Mutating a nanobody against a ComN-like regulator

The target is a ComN-like post-transcriptional regulator from Bacillaceae, and the sequence used here may be one domain of it. The site is a largely helical surface with a hydrophobic centre and a polar rim, and the binder is a nanobody of 120 residues.

Target sequence: MTAHPYERWHSTLYPFLVSKMEELQLLGYPEATTAEVWSYLLHKKWKKPKEDVFLHQLVQDVMSVSVSGYMTFLTVEAYKAPAFDLKGLT

Starting nanobody: QVQLQESGGGLVQAGGSLRLSCAASGSLFSNDILGWYRQAPGKQRELVAAIISSGPKAYANSVKGRFTISRDNAANTVYLQMNSLKPEDTAVYYCNVLRSYSSENPDAYWGQGTQVTVSS

Backbone model:
Amino acid sequence: MTAHPYERWHSTLYPFLVSKMEELQLLGYPEATTAEVWSYLLHKKWKKPKEDVFLHQLVQDVMSVSVSGYMTFLTVEAYKAPAFDLKGLT
Amino acid sequence: QVQLQESGGGLVQAGGSLRLSCAASGSLFSNDILGWYRQAPGKQRELVAAIISSGPKAYANSVKGRFTISRDNAANTVYLQMNSLKPEDTAVYYCNVLRSYSSENPDAYWGQGTQVTVSS
């Protein structure tokens, strides 16, 4: 698998990723990280990247990440994991 | 090239309000991402608010409901209305424009910053 074509935007988008991570943390998900928000974007929201994308479109996508979409994605990723995680302990 | 100049900072008591302005010397494009960032002593610069020229807005959670970003296209100016100010809002506030013409590297333009100090 080649690198995702939007990887080159990571540093530019990072302040918006931090803002989204902090939103998720305040909404009751203290384990949220910029890496997980980024992974959600690459694998779910940008599964079919466009060739002629502009920066403002990507920023809008980051700003529009919903709690429900993010949590659905994390549930699917946890389902793939072989080991019991911290949430399973409680 | 775009040159940015912030104004409207100063000293204000907690609970007070300030309105920051950012005047651009060049034209702002409809696809520009306009933002306000802040940096407190000993901290990293953080996003406070952003507006995409097409309309969507984002805010840091610490300022939601208290701060409003807006744009005046005729005046080539971006504003940050700051209400219910707290001492934690004390920082240098920077105006920023992010511009991308294609798939090339984006251009970033920064102002010099304006000090906001909120006393208890």
């Amino acid at each position: 698998m080649t690198a995702h074509p939007y990887e080159r935007w990571h540093s530019t988008l990072y302040p918006f990723l931090v803002s989204k991570m902090e939103e998720l943390q305040l909404l009751g998900y203290p384990e949220a990280t910029t890496a997980e928000v980024w992974s959600y974007l690459l694998h779910k929201k940008w599964k079919k990247p466009k060739e002629d994308v502009f920066l403002h479109q990507l920023v809008q996508d980051v700003m529009s990440v919903s709690v429900s979409g993010y949590m659905t994605f994390l549930t699917v990723e946890a389902y793939k994991a072989p080991a019991f995680d911290l949430k399973g302990l409680t | 090239q775009v040159q940015l100049q912030e104004s409207g900072g100063g000293l204000v008591q907690a609970g007070g309000s300030l309105r920051l302005s950012c005047a651009a010397s060049g034209s702002l494009f409809s696809n520009d991402i306009l933002g306000w960032y802040r940096q407190a002593p000993g901290k990293q610069r953080e996003l406070v608010a952003a507006i995409i020229s097409s309309g969507p807005k984002a805010y840091a959670n610490s300022v939601k409901g208290r701060f409003t970003i807006s744009r005046d296209n005729a005046a080539n100016t971006v504003y940050l209305q700051m209400n219910s100010l707290k001492p934690e809002d004390t920082a240098v506030y920077y105006c920023n424009v992010l511009r991308s013409y294609s798939s090339e590297n984006p251009d970033a333009y920064w102002g010099q910053g304006t000090q906001v100090t909120v006393s208890s």

Residues are numbered sequentially along each chain, not by an antibody scheme. At the start, the nanobody's CDR loops cover target F16, L55, V59 and M63, with CDR3 extending to target R8 and W9. Its framework meets target P15, and binder K64 forms a salt bridge with target E23. Every structure and every effect on binding described here is computed rather than measured. Each mutant is made from the running best, initially the starting nanobody, and compared with it.

The first mutant is I33->W/S54->T/S102->M. In CDR1, I33 rests against target L55, H56 and V59. S54 in CDR2 has no steady partner, and S102 in CDR3 grazes target W9 and F54. Predicted affinity decreases sharply, and the mutant cannot be placed reliably on the target. Tryptophan may be too large for the space at position 33, though the other mutations could contribute.

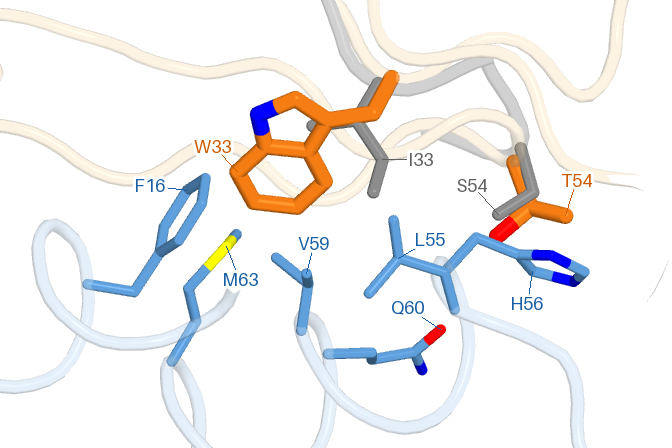
I33->W/S54->T overlaid on the earlier pose near target F16, L55, H56 and V59, with old side chains gray, new ones orange and target residues blue. Only one of the repeated predictions is pictured each time, with dashes for its possible hydrogen bonds; the text counts only contacts that most of the models share.

P56->H changes a CDR2 proline that lies against target Q60. Predicted binding is improved, and this mutant becomes the running best. The histidine contacts target Q60 and M63 and hydrogen-bonds to S64, so a longer side chain probably reaches this helix better. Contacts shift elsewhere too: binder N61 settles against target E22, while the salt bridge to target E23 is lost.

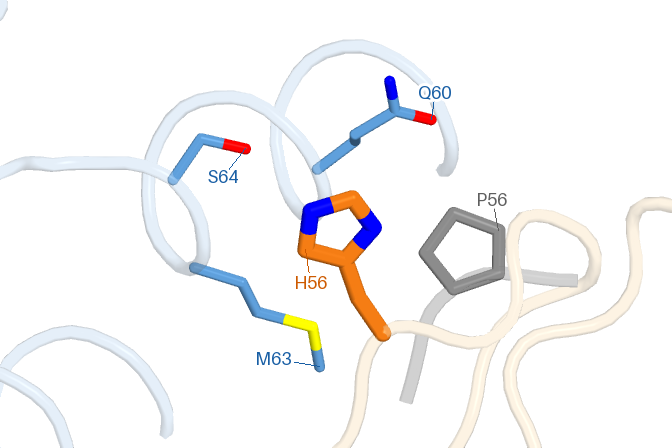
P56->H beside target Q60, M63 and S64.

In S54->A/S102->F, the first serine now hydrogen-bonds to target Q60, and the second brushes target V53 and F54. This is a much poorer predicted binder, with no dependable bound model. Alanine cannot make a side-chain hydrogen bond, and phenylalanine may crowd the edge of the site; either could be responsible.

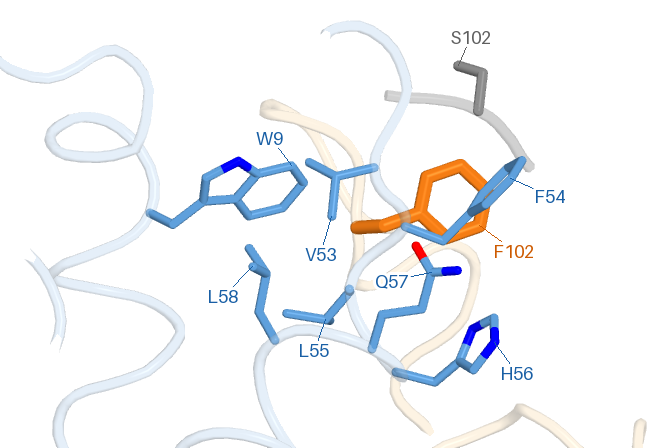
S102->F overlaid on the earlier pose near target W9, V53, F54 and L55.

Y59->E/P106->M replaces a CDR2 tyrosine whose backbone hydrogen-bonds to target S19 and a CDR3 proline that sits against target W9 and L55. The pair is expected to reduce affinity greatly, and its binding position is uncertain. Losing proline may loosen CDR3, while losing the aromatic ring may unsettle CDR2.

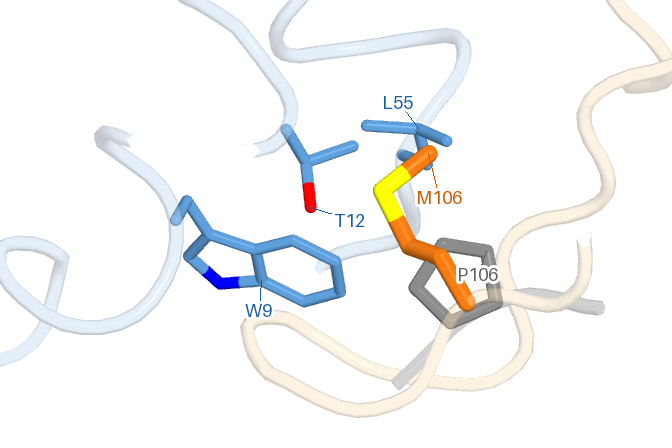
P106->M overlaid on the earlier pose near target W9, T12 and L55.

Y59->L/S102->L puts leucine both at the backbone contact with target S19 and at the light contact with target V53 and F54. Predicted binding is strongly reduced. No trustworthy arrangement of the complex emerges, so contacts cannot tell us which leucine matters.

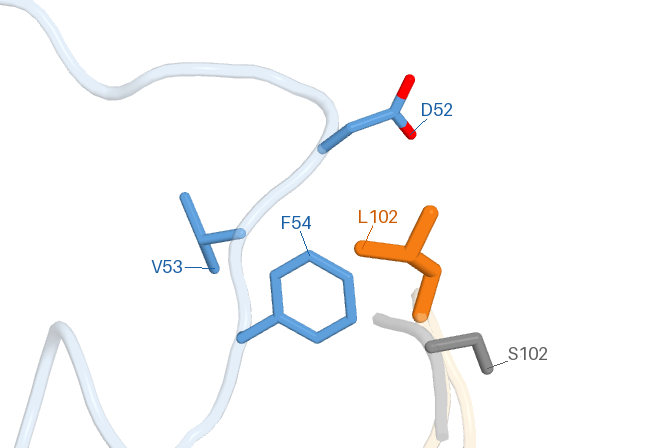
S102->L near target D52, V53 and F54.

N31->H/S102->F changes a CDR1 asparagine lying against target H56, along with the serine near target V53 and F54. Predicted affinity decreases steeply, again without a reliable placement. Both mutants containing F102 fare this way, which casts suspicion on it, although neither tests it alone.

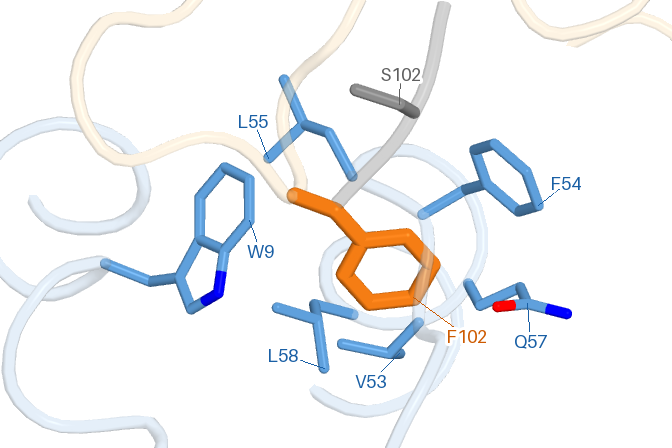
S102->F overlaid on the earlier pose beside target W9, V53, F54 and L58.

N31->R/I33->V alters two CDR1 residues: N31 touches target H56, and I33 touches target F16, L55, H56 and V59. Predicted affinity increases, and both mutations join the running best. Arginine keeps the contact with target H56 and adds F54, while the smaller valine retains all of isoleucine's partners. Arginine's long chain and flat charged tip suit aromatic rings, a plausible source of the gain, but valine may also fit more comfortably.

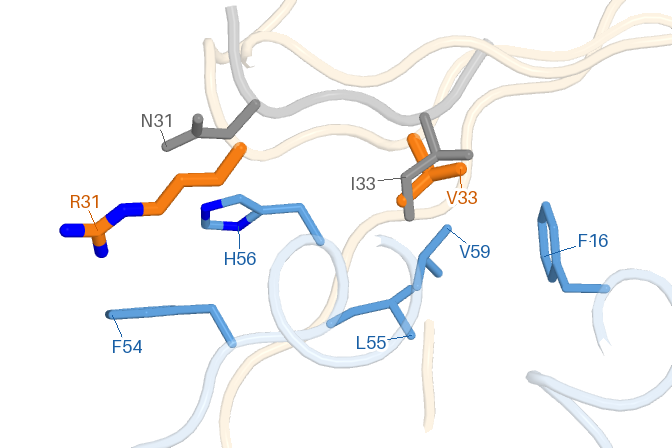
N31->R/I33->V against target F16, F54, L55, H56 and V59.

I52->H/E104->D replaces a CDR2 isoleucine nestled against target V59, Q60 and M63, and a CDR3 glutamate whose backbone hydrogen-bonds to target R8. The mutant is a far poorer predicted binder and has no well-defined bound position. A polar ring may suit that largely hydrophobic patch badly, or aspartate may alter the shape of CDR3.

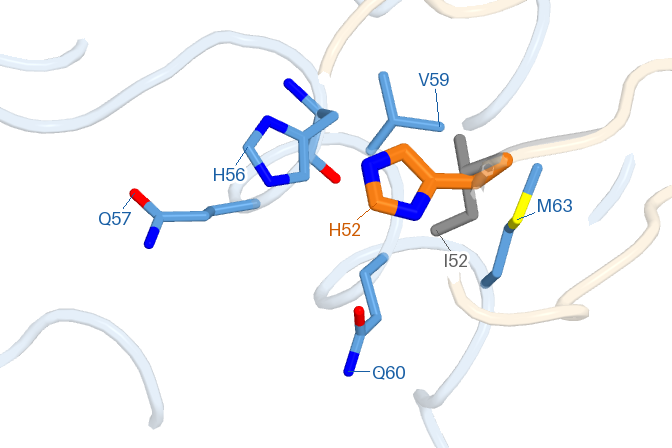
I52->H overlaid on the earlier pose near target V59, Q60 and M63.

Next comes K57->T/A58->M/S103->Q. In CDR2, K57 grazes target M63 and A58 rests on it, while in CDR3 the backbone of S103 hydrogen-bonds to target R8. The combination is expected to enhance affinity, and all three mutations are carried forward. M58 spreads across target F16, S19, K20, V62 and M63, as if filling space that alanine leaves empty. Q103 keeps the backbone bond, lies along target R8 and hydrogen-bonds to the backbone of target E51, whereas T57 remains marginal. The longer side chains at 58 and 103 probably help, but their shares cannot be separated.

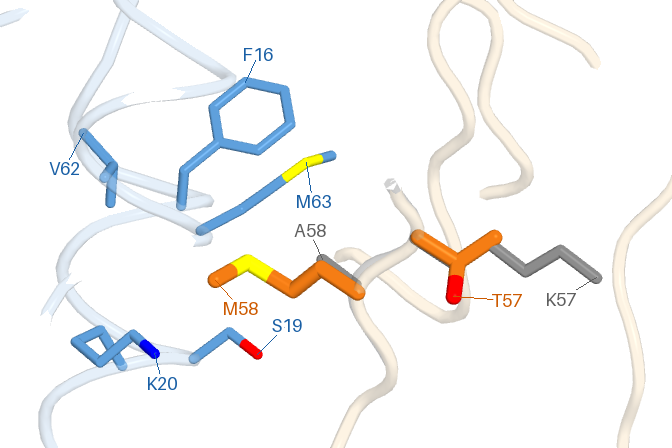
K57->T/A58->M beside target F16, S19, K20, V62 and M63.

A50->G/Y59->F/S102->Y changes a CDR2 alanine touching target F16, the tyrosine bonded through its backbone to target S19, and the serine now skimming target R8, W9, D52 and V53. Predicted binding is reduced. Glycine loses the contact with target F16, F59 keeps the backbone bond, and Y102 finds no steady partner. Binder Q103 also stops lying along target R8. Removing alanine's methyl group may leave a gap at the hydrophobic centre.

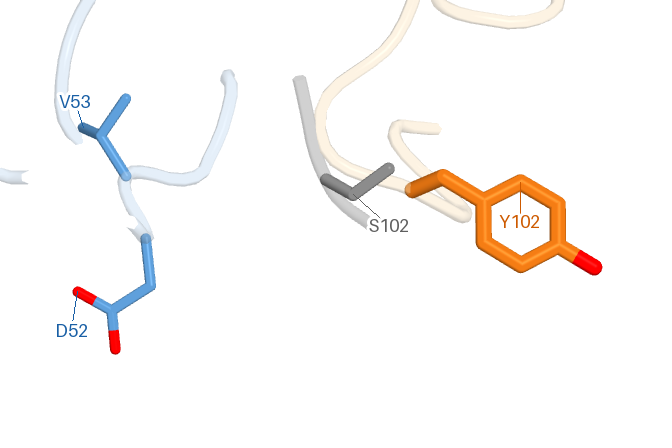
S102->Y near target D52 and V53.

Within CDR3, L98->F/N105->E replaces a leucine in contact with target F16 and L55 and an asparagine with no stable contact. Predicted affinity decreases. F98 keeps target L55 but trades F16 for T12, and E105 only brushes target R8 and T12. The packing of binder Q103 against target R8 is also lost. The rigid ring may fit the centre less well than leucine, though the added charge could also matter.

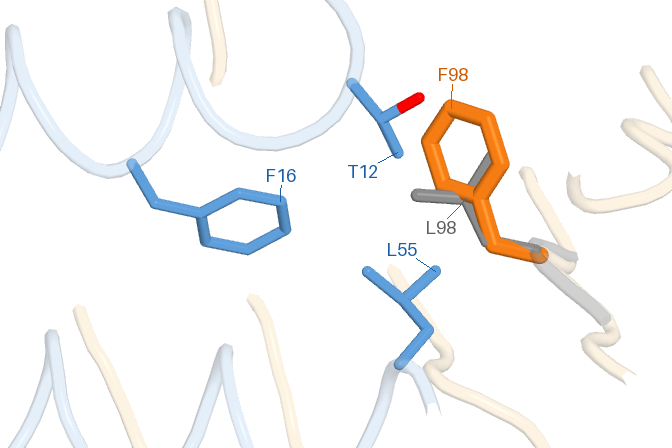
L98->F among target T12, F16 and L55.

Y59->E/S100->F/Y101->S revisits the backbone contact with target S19 and changes two CDR3 residues: S100, which lies against target W9, and Y101, which grazes target F54. Predicted binding is greatly reduced. F100 reaches target W9, F54 and L55, but E59 loses the bond to target S19, and S101 has no steady partner. Binder Q103 also gives up its packing with target R8 and its bond to E51. New hydrophobic contact apparently fails to offset the disruption around it.

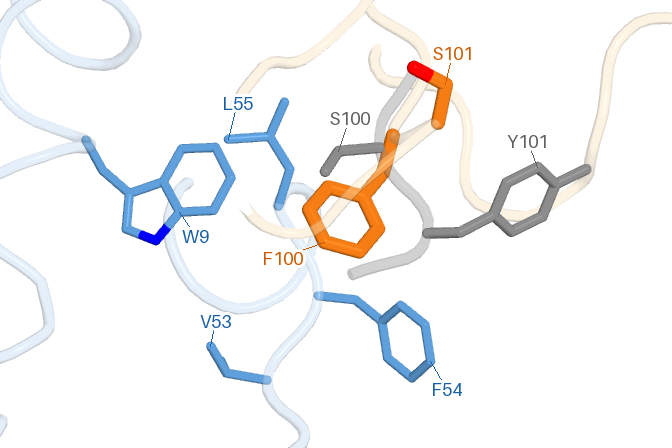
S100->F/Y101->S near target W9, V53, F54 and L55.

In R31->K/V33->S/P106->R, the arginine touches target F54 and H56, the valine target F16, L55, H56 and V59, and the proline target W9 and T12. These mutations are expected to reduce affinity severely, and the complex cannot be modelled with confidence. A likely cause is placing polar or charged groups at 33 and 106, where nonpolar side chains cover hydrophobic surface.

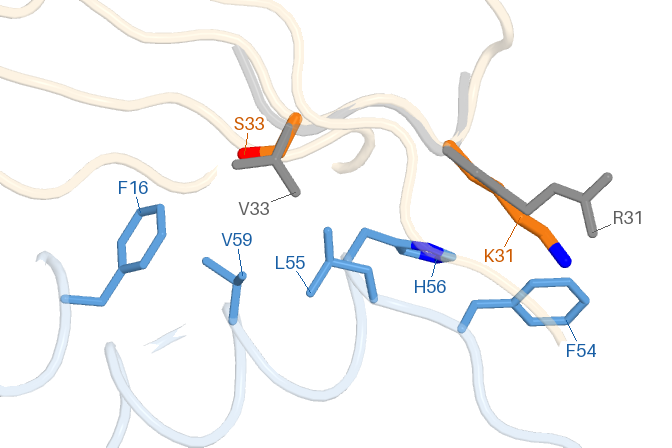
R31->K/V33->S overlaid on the earlier pose near target F16, F54, L55, H56 and V59.

Y59->F alone removes the hydroxyl from the tyrosine whose backbone bonds to target S19. Predicted binding is essentially unchanged, and the running best keeps tyrosine. The backbone bond survives, although binder Q103 loses its packing against target R8. The hydroxyl therefore seems dispensable, and the decline with A50->G/Y59->F/S102->Y more likely comes from position 50 or 102.

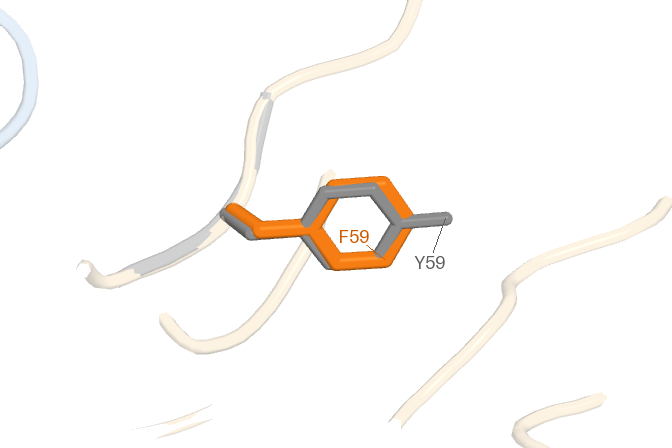
Y59->F, with no target residue close enough to be drawn.

S102->R/Q103->Y replaces the serine skimming target R8, W9, D52 and V53 and the glutamine that engages target R8 and E51. Predicted affinity stays about the same, and neither mutation is kept. R102 forms a salt bridge with target D52, while Y103 loses glutamine's hydrogen bonds and only grazes target R8. The gain and loss may cancel. Position 102 can evidently hold a large residue in the model, at least this flexible, charged one.

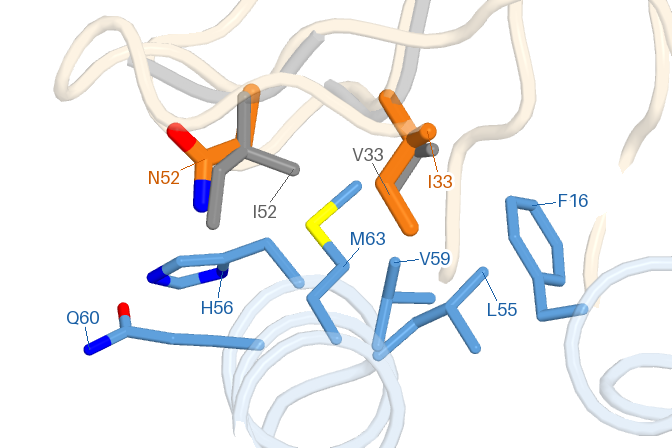
V33->I/I52->N overlaid on the earlier pose near target F16, L55, V59, Q60 and M63.



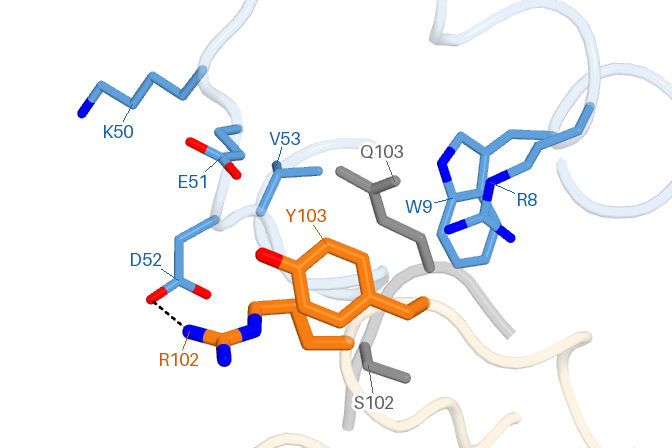
S102->R/Q103->Y near target R8, W9, E51 and D52.

Made from the same running best, after Y59->F and before S102->R/Q103->Y, the mutant V33->I/I52->N changes the valine against target F16, L55, H56 and V59 and the isoleucine against target Q60 and M63. It is a much poorer predicted binder, with no reliable placement. Earlier designs accommodate I33, so the polar asparagine at 52 is the likelier cause, in line with the mutant carrying histidine there.

H56->L replaces the binder's CDR2 histidine, which by now rests only on target Q60. Predicted binding is about unchanged, so histidine stays. Leucine contacts target Q60 and M63, suggesting that this position depends more on packing than on hydrogen bonding.

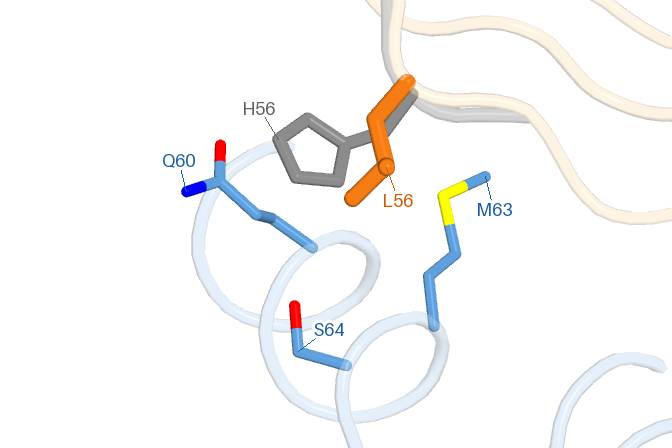
Binder H56->L beside target Q60, M63 and S64.

S54->D/S100->T alters a serine lightly touching target Q60 and another lying against target W9. Predicted affinity decreases. D54 hydrogen-bonds to target Q60 and T100 keeps target W9, but binder H56 no longer rests on target Q60, nor binder Q103 on target R8. The new bond may displace useful packing, and partly burying a charge carries its own cost.

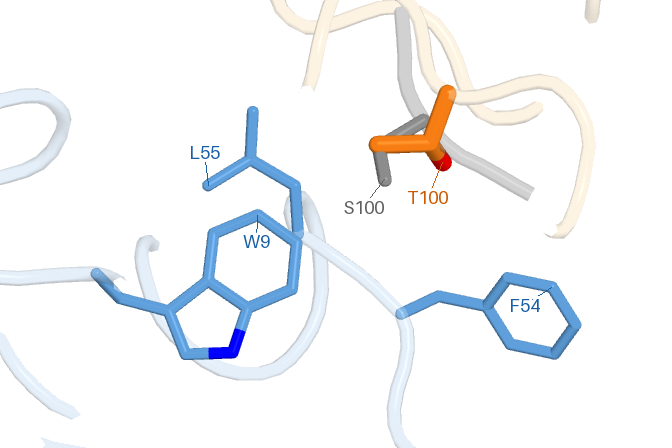
S100->T near target W9, F54 and L55.

M58->K/S100->F changes the methionine spanning target F16, S19, K20, V62 and M63, and the serine beside target W9. Predicted binding is sharply reduced, and the bound position is uncertain. Lysine would bring a positive charge into a mostly hydrophobic patch next to target K20. However, F100 also appears in an earlier mutant with a large predicted loss, so either mutation could be responsible.

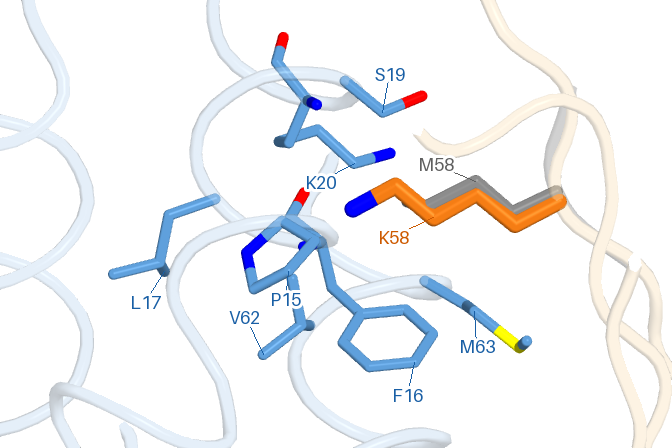
M58->K overlaid on the earlier pose near target F16, S19, K20, V62 and M63.

The best design overall carries N31->R/I33->V/P56->H/K57->T/A58->M/S103->Q. It is a far better predicted binder than the starting nanobody, and its interface is modelled with confidence.

Final nanobody: QVQLQESGGGLVQAGGSLRLSCAASGSLFSRDVLGWYRQAPGKQRELVAAIISSGHTMYANSVKGRFTISRDNAANTVYLQMNSLKPEDTAVYYCNVLRSYSQENPDAYWGQGTQVTVSS

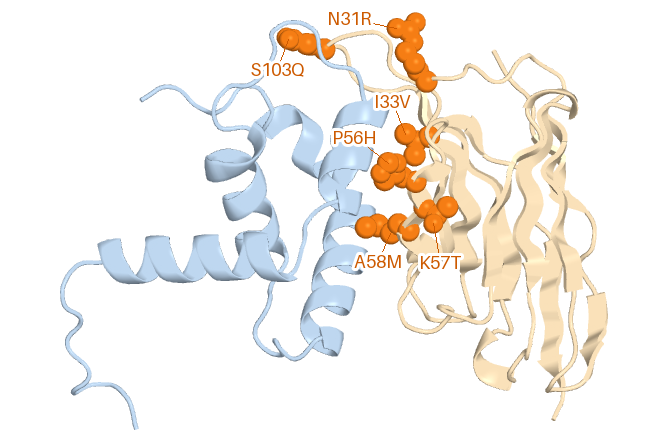
The whole final complex, with the target pale blue, the binder pale orange and the side chains that differ from the start as orange spheres.

For this target, the predictions favor nonpolar side chains of modest size over the centre formed by target F16, L55, V59 and M63. Binder V33, A50, I52 and L98 supply them, and a flexible methionine at 58 extends the coverage to target V62. Binder position 56 does about equally well with histidine or leucine against target Q60. The untested framework contacts add Y37 and L47 against target P15, N61 against target E22 and L26, and K64 paired with target E23.

At the rim, the predictions favor long polar side chains, with binder R31 against target F54 and H56 and binder Q103 reaching target R8 and E51. They also favor keeping the compact binder residues S100 and P106 beside target W9, and an aromatic residue at binder position 59.

They argue against polar or charged replacements at binder positions 33, 52 and 58, glycine at 50, bulky rings at 33, 98 and 100, and large hydrophobic residues at 102. Most of these preferences come from mutations made together, so each is an inference to check with a single mutation.